Designing a nanobody against a ribonuclease P protein

The surface this binder covers is a mixed one, with strand, helix and loop, and with acidic, basic and hydrophobic side chains. It belongs to the ribonuclease P protein component of Candidatus Nitrosacidococcus, and the binder is a nanobody. All structures and changes in binding described here come from computation, not from measurement.

Target sequence: MKQLSFTRLMRLHRPIEFKQVFTTEKKVQSKIFTIFYRLNELSYPRLGMVIPRRHLSRAFDRNQIKRLVREGFRHRQKWLDGYDLIILSKKCISRSTYSELASTLDYQWEYLIKDFNIE

Starting nanobody: QVQLQESGGGLVQAGGSLRLSCAASGTFDRLIRSGWYRQAPGKEREFVAAIRHNGRTNYADSVKGRFTISRDNAKNTVYLQMNSLKPEDTAVYYCAVKIYIPRSNGSERYWGQGTQVTVSS

Predicted complex (target, then binder):
């Protein structure tokens, strides 16, 4: 219950917020996901997700991916602080196993965290 | 492209204070994270303190309550106020920054040359 309150603040909601992140040239790509990111002036990170129907037609499948993304973000909030991020699926996601999705996303999260922080 | 100017080090008696400064200059939008690391003779470099672009600060346990990191965004300068200094704080202190360059992939890290802090007993 408490996590939901912080989660709502940590979500990108408005189209302009998405646009601001998409117009950045800062991103981390894999064959399954592109993660766009931009600095924010908040004391917490924010997350947006774009998983088009043309990549995964069933809502159940899209929601499964969204849960995976949110869980990864939730565990890493401390190190993502100060950034707005959008996870965009690529077409290959429809041919990917859950294990591939999870491991790819974990790798991309860890890459960003390493890049975001001074060693 | 980015240059760091460190100052404020020196010799001080135990219990004394020093203030380190690190000014960043060059072409960039802002400092994403600025901080200080230190290396004592015969030891590995260790984290001391950092401040993010949004003002959030982090400290090593060994300096909490004694050291304060702050910044002046207009001057792109970060400060480390070191109070209640102990001989164990003797080390070379390195400024480290991570800069944001718009329209480029990733971010860049820069290290200062280091400034000696010596605390006599």

Residues are numbered sequentially along each chain, not by an antibody scheme. Every swap is in the binder, and each step is made on the running best and compared with it.

Step 1. P102R and G106P both lie in CDR3. The starting design has no reliable placement on the target, so the old residues have no known contacts. With these swaps, would predicted binding get stronger? Result: Yes, it would, and the pair is carried forward. R102 grazes target T23, T24 and K26, and P106 grazes target K26. Such light contacts explain little. Moving the proline may reshape the loop, but neither swap can be credited alone.

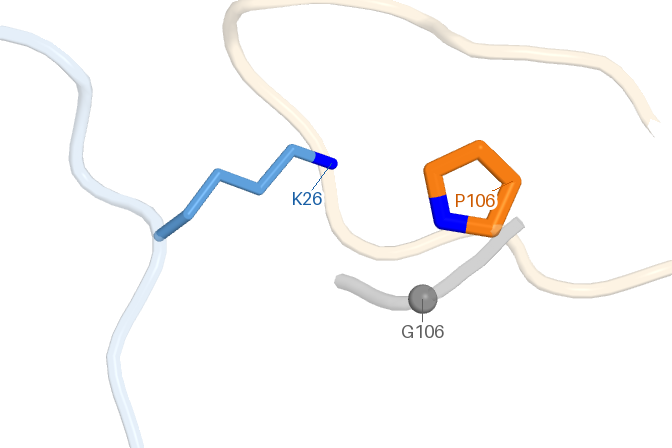
G106P near target K26, with the old binder overlaid on the new pose; old side chains are gray, new ones orange and target residues blue. The close-ups each come from a single predicted structure, whose polar contacts are dashed; a bond that most other predictions lack is treated as absent in the text.

Step 2. R56D is in CDR2 and S104N in CDR3. R56 forms a salt bridge with target D81 and hydrogen-bonds to the target's K78 backbone, while the backbone of S104 bonds to target K26. In the model, does the pair tighten or loosen the complex? Result: It loosens it greatly and is dropped. The binder no longer settles into a reliable position. Placing one aspartate beside another is a likely cause, though S104N may contribute.

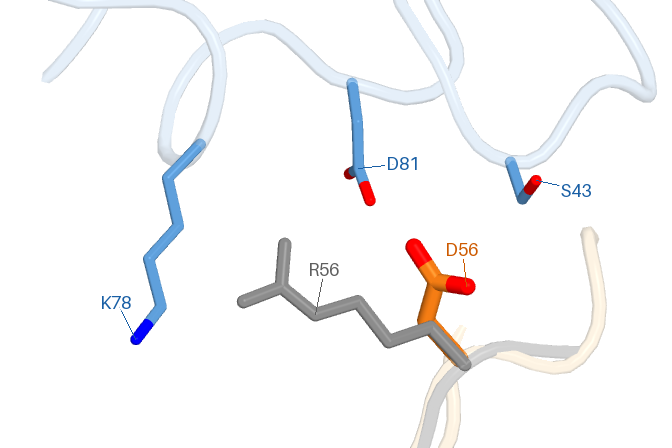
R56D overlaid on the earlier pose, with target S43, K78 and D81.

Step 3. I101K changes a CDR3 residue whose backbone hydrogen-bonds to target K26. Should it be considered a predicted gain of binding? Result: No, it is about neutral, and I101 stays. Lysine makes the same backbone bond, which suggests that the side chain matters little here.

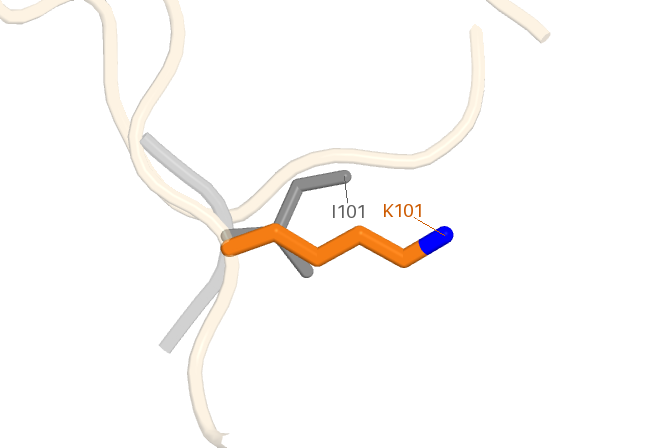
I101K, with no target residue near enough to draw.

Step 4. R52K is in CDR2, where the arginine forms a salt bridge with target D81 and hydrogen-bonds to that residue's backbone and to target N117. Does the modelled binder hold on any differently? Result: Yes, it holds on better, and K52 is kept. Lysine preserves both links to D81 but gives up N117, which binder R33 now engages. Binder N105 also gains a backbone bond to target K26. The slimmer cation may supply the needed charge while leaving its neighbors more room.

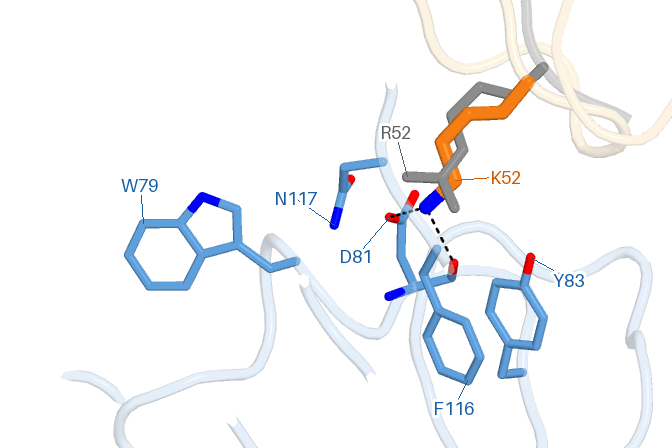
R52K among target W79, D81, Y83, F116 and N117.

Step 5. R33E is in CDR1 and R103N in CDR3. R33 hydrogen-bonds to the backbone of target D115, F116 and N117 and rests against F116 through I118, whereas R103 only brushes target E25. Is predicted binding worse or better? Result: Worse, so neither is kept. E33 contacts target N117 and I118, bonding to the latter's backbone, and N103 lies against target E25. Binder K52, however, loses its links to target D81. A new acid may disturb that pairing, although the two swaps cannot be separated.

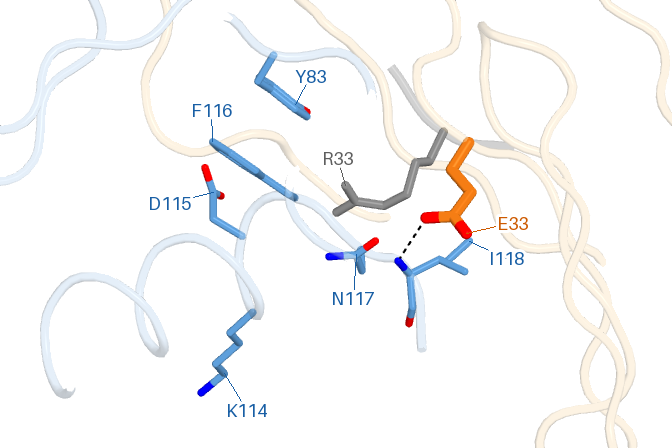
R33E with target Y83 and K114 through I118.

Step 6. R33S replaces the same arginine, with its bonds to the backbone of target D115 through N117. Would predicted binding suffer? Result: No, it would improve, and S33 joins the running best. Serine touches target N117 and bonds to the I118 backbone. Binder Y37 also bonds to that backbone and binder N58 to target E119, though binder K98 loses its salt bridge to target D115. E33 gains similar bonds, so serine's advantage may be that it accommodates the target's tail while leaving the D81 pairing intact.

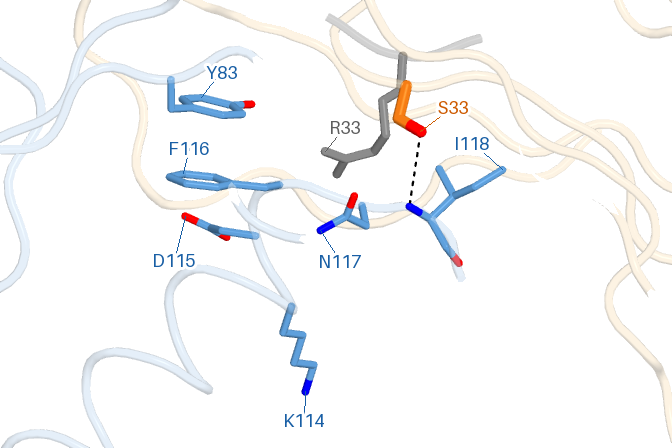
R33S with target Y83 and K114 through I118.

Step 7. R30L alters a CDR1 arginine that lies against target L39 and forms a salt bridge with target E41. If the binder carried it, would computed binding get stronger? Result: No, it would weaken sharply, and R30 stays. Leucine only skims L39 and cannot pair with E41. A hydrophobic side chain alone seems a poor substitute for arginine's reach and charge.

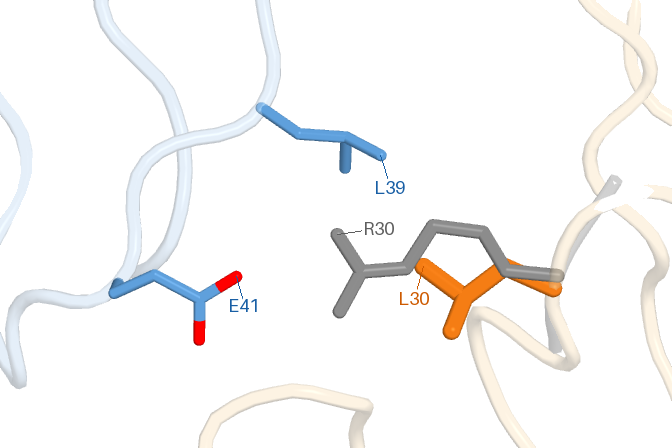
R30L beside target L39 and E41.

Step 8. A50L is in CDR2 and Y100H in CDR3. A50 sits against target I118, and Y100 against target K26 and L39. Do the swaps tighten or loosen the modelled complex? Result: They loosen it greatly and are discarded. No dependable placement remains. Leucine may crowd I118, or the smaller, more polar histidine may cover L39 poorly, or both.

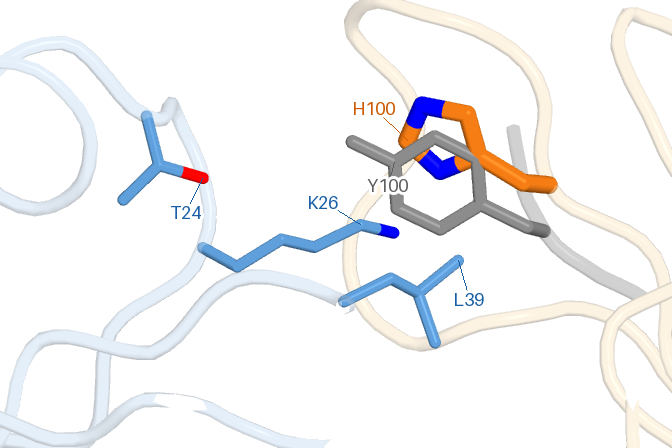
Y100H with target T24, K26 and L39.

Step 9. H53D is in CDR2 and I101Y in CDR3. H53 nestles against target L39, G82 and Y83 and bonds to the backbone of target N40 and G82, while I101 offers its backbone bond to target K26. Is this a predicted gain-of-binding variant? Result: No, it loses binding and is set aside. Y101 keeps the backbone bond, but D53 makes no lasting contact, and binder N54 loses contacts with target L42 and G82. Losing the histidine ring is the likelier cause, since position 101 has already tolerated a very different side chain.

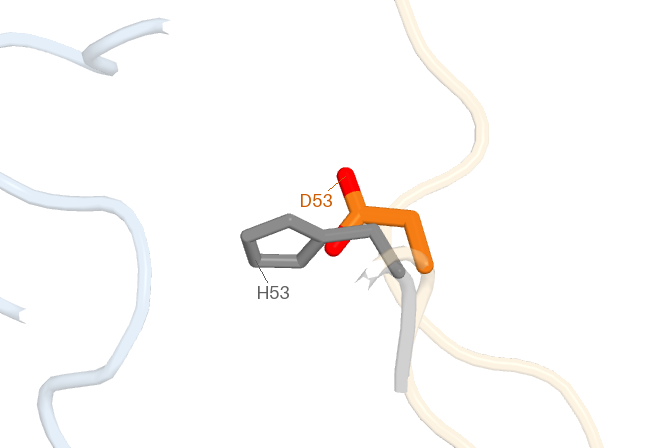
H53D, with the old binder overlaid on the new pose and no target residue near enough to draw.

Step 10. K52I and R56K change two CDR2 residues that both form salt bridges with target D81. K52 also bonds to the D81 backbone and, in the current model, to target N117. Is the predicted hold any different? Result: Yes, the binder loses hold, and both swaps are dropped. K56 keeps its salt bridge, but I52 merely rests on D81. The missing charge and hydrogen bonds at 52 probably account for the loss, though R56K is not tested alone.

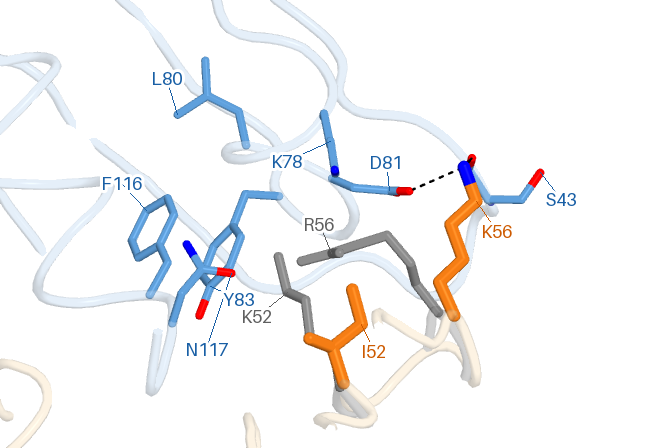
K52I and R56K with target residues including K78, D81, Y83 and N117.

Step 11. S104V and S107N are both in CDR3. The backbone of S104 bonds to target K26, and S107 just brushes target D115. Is modelled binding worse or better? Result: Better, and both are carried forward. V104 retains the backbone bond, while N107 hydrogen-bonds to target K26, Y37 and D115. Binder I32 also gains contact with target F116. Asparagine's amide can both donate and accept hydrogen bonds, which plausibly suits this mixed site, but valine may share the credit.

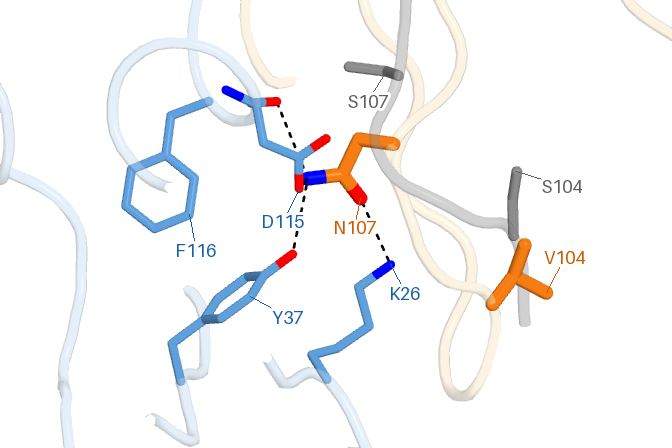
S107N and S104V with target K26, Y37, D115 and F116.

Step 12. R30S returns to the arginine that contacts target L39 and pairs with target E41. Would binding suffer in the model? Result: Yes, severely, so R30 remains. The binder has no reliable placement. Like leucine, serine is uncharged and shorter than arginine, which again points to the salt bridge.

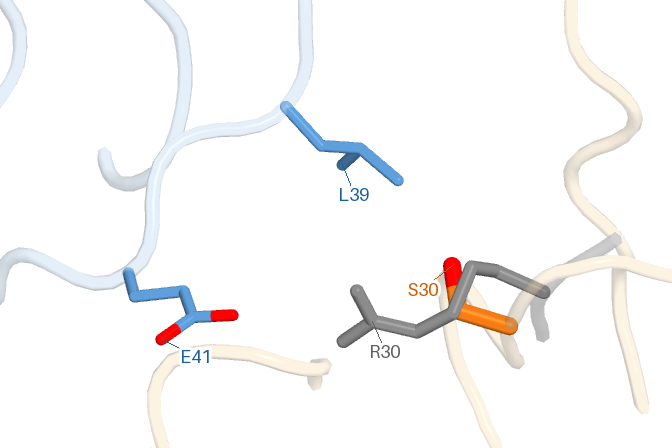
R30S beside target L39 and E41.

Step 13. N105V and P106I are neighbors in CDR3. N105 bonds to the backbone of target E25 and K27 and lies against target K26, while P106 lightly touches target Y111 and D115. Would they make predicted binding stronger? Result: No, it would weaken, and neither is kept. Both new residues make only glancing contacts, and binder R102 and R103 lose their bonds to the backbone of target T23 and T24. Without the amide and the rigid proline, the loop may sit less snugly.

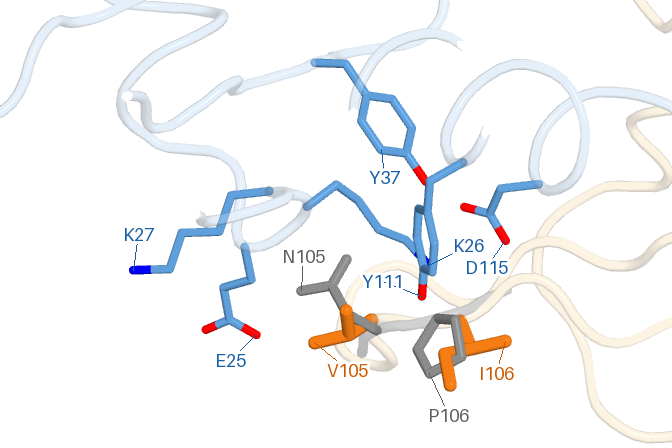
N105V and P106I with target E25, K26, K27, Y37, Y111 and D115.

Step 14. R30D and G35K are both in CDR1. R30 contacts target L39 and E41, and G35 just grazes target I118. Does the computed complex tighten or loosen? Result: It loosens greatly, and the pair is dropped. The model finds no convincing placement. Aspartate would face the like-charged E41, and lysine may not fit where glycine was. Earlier steps suggest that losing R30 could be enough.

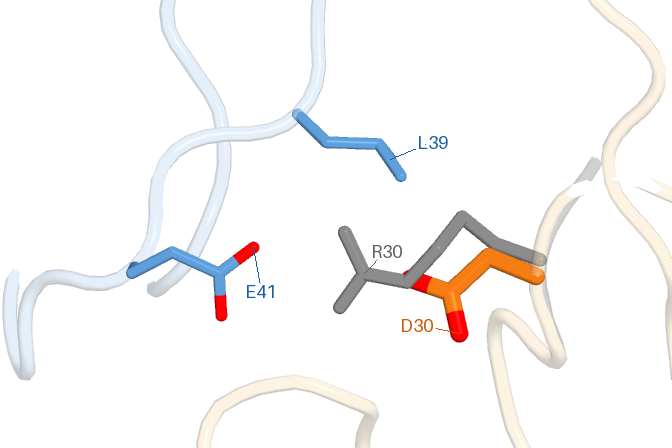
R30D overlaid on the earlier pose, with target L39 and E41.

Step 15. Y100D replaces the CDR3 tyrosine that rests on target K26 and L39. Should it count as a predicted gain of binding? Result: No, it loses a great deal, and Y100 stays. D100 forms a salt bridge with K26 and still touches L39, but binder I32, H53 and N54 lose contact with target F116, Y83 and G82, respectively. The large ring probably supports the surrounding interface in a way that a new charge pair cannot replace.

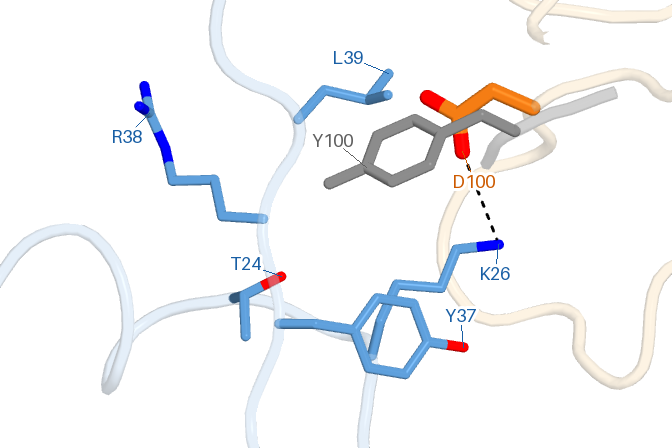
Y100D with target T24, K26, Y37, R38 and L39.

Step 16. K98V and R103G are in CDR3. K98 bonds to the backbone of target K114 and D115 and lies along target D115, N117 and I118. R103 shares a backbone-to-backbone bond with target T24 and rests on target E25. Does the modelled hold change? Result: Yes, it is much weaker, and both are discarded. V98 touches only I118, and G103 merely skims target T24 through K26. Valine cannot supply lysine's hydrogen bonds and glycine may slacken the loop, so either could be responsible.

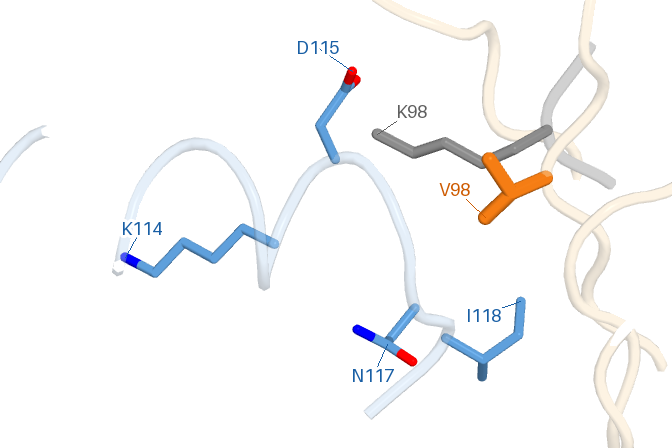
K98V with target K114, D115, N117 and I118.

Step 17. R56D now comes alone. In the running best, R56 forms a salt bridge with target D81 and bonds to the target's S43 backbone. Is predicted binding worse or better? Result: Far worse, so R56 stays. D56 sits close to D81, and binder K52 loses its own links to that residue. Repulsion between the acids is the likely reason, and it would also fit step 2.

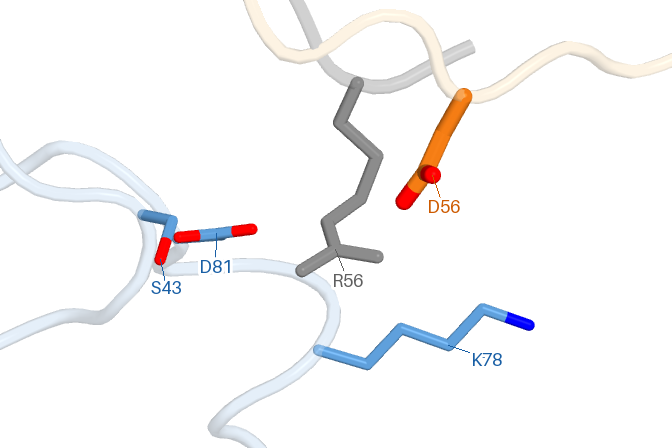
R56D with target S43, K78 and D81.

Step 18. A96T and K98S are in CDR3. A96 sits against target I118, and K98 bonds to the backbone of target K114 and D115 while lying along the target's tail. Would computed binding suffer? Result: Yes, it would, and the pair is not kept. T96 only grazes I118, S98 only grazes D115 and I118, and binder S33 loses its bond to the I118 backbone. As in step 16, a short side chain at 98 probably lacks the reach, though a second swap again clouds the cause.

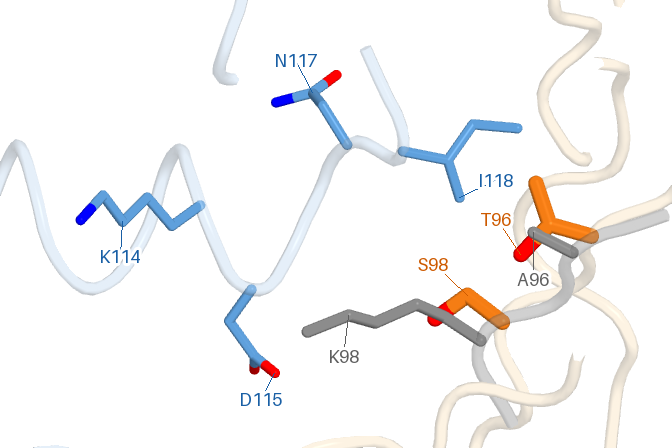
K98S and A96T with target K114, D115, N117 and I118.

The best design overall is the one from step 11, carrying R33S, R52K, P102R, S104V, G106P and S107N. It is predicted to bind far better than the start, with a confidently modelled interface.

Final nanobody: QVQLQESGGGLVQAGGSLRLSCAASGTFDRLISSGWYRQAPGKEREFVAAIKHNGRTNYADSVKGRFTISRDNAKNTVYLQMNSLKPEDTAVYYCAVKIYIRRVNPNERYWGQGTQVTVSS

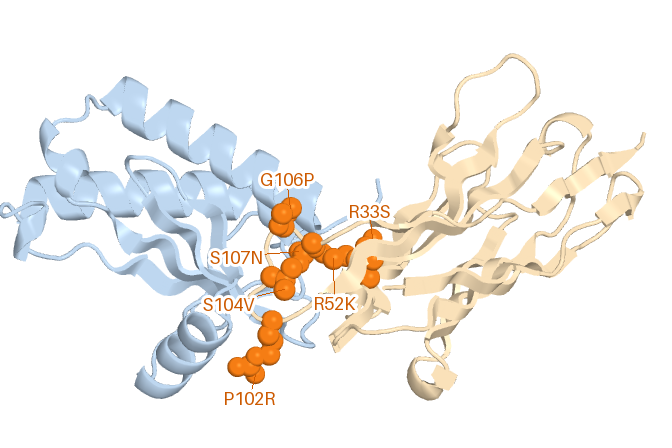
The final complex, with the target pale blue, the binder pale orange and side chains that differ from the start as orange spheres.

What does this target want from a binder? The predictions favor positive charge facing its acidic loops: binder R30 at target E41, and binder K52 and R56 at target D81. They favor rings around target L39, clearly binder Y100 and probably H53.

Along the target's tail, from K114 to E119, they favor a small, neutral serine at binder 33 and probably a long lysine at 98. Binder Y37, F47, A50, A96 and R109 surround target I118. Near target K26, CDR3 relies heavily on backbone hydrogen bonds, so position 101 tolerates lysine as well as isoleucine. Asparagines at binder 105 and 107 appear to suit this polar patch, though both are tested only in paired swaps.

The predictions argue against acids at binder 56 or 100 and against replacing R30. Less firmly, they argue against acids at 33 or 53, uncharged residues at 52 or 98, and added bulk beside target I118.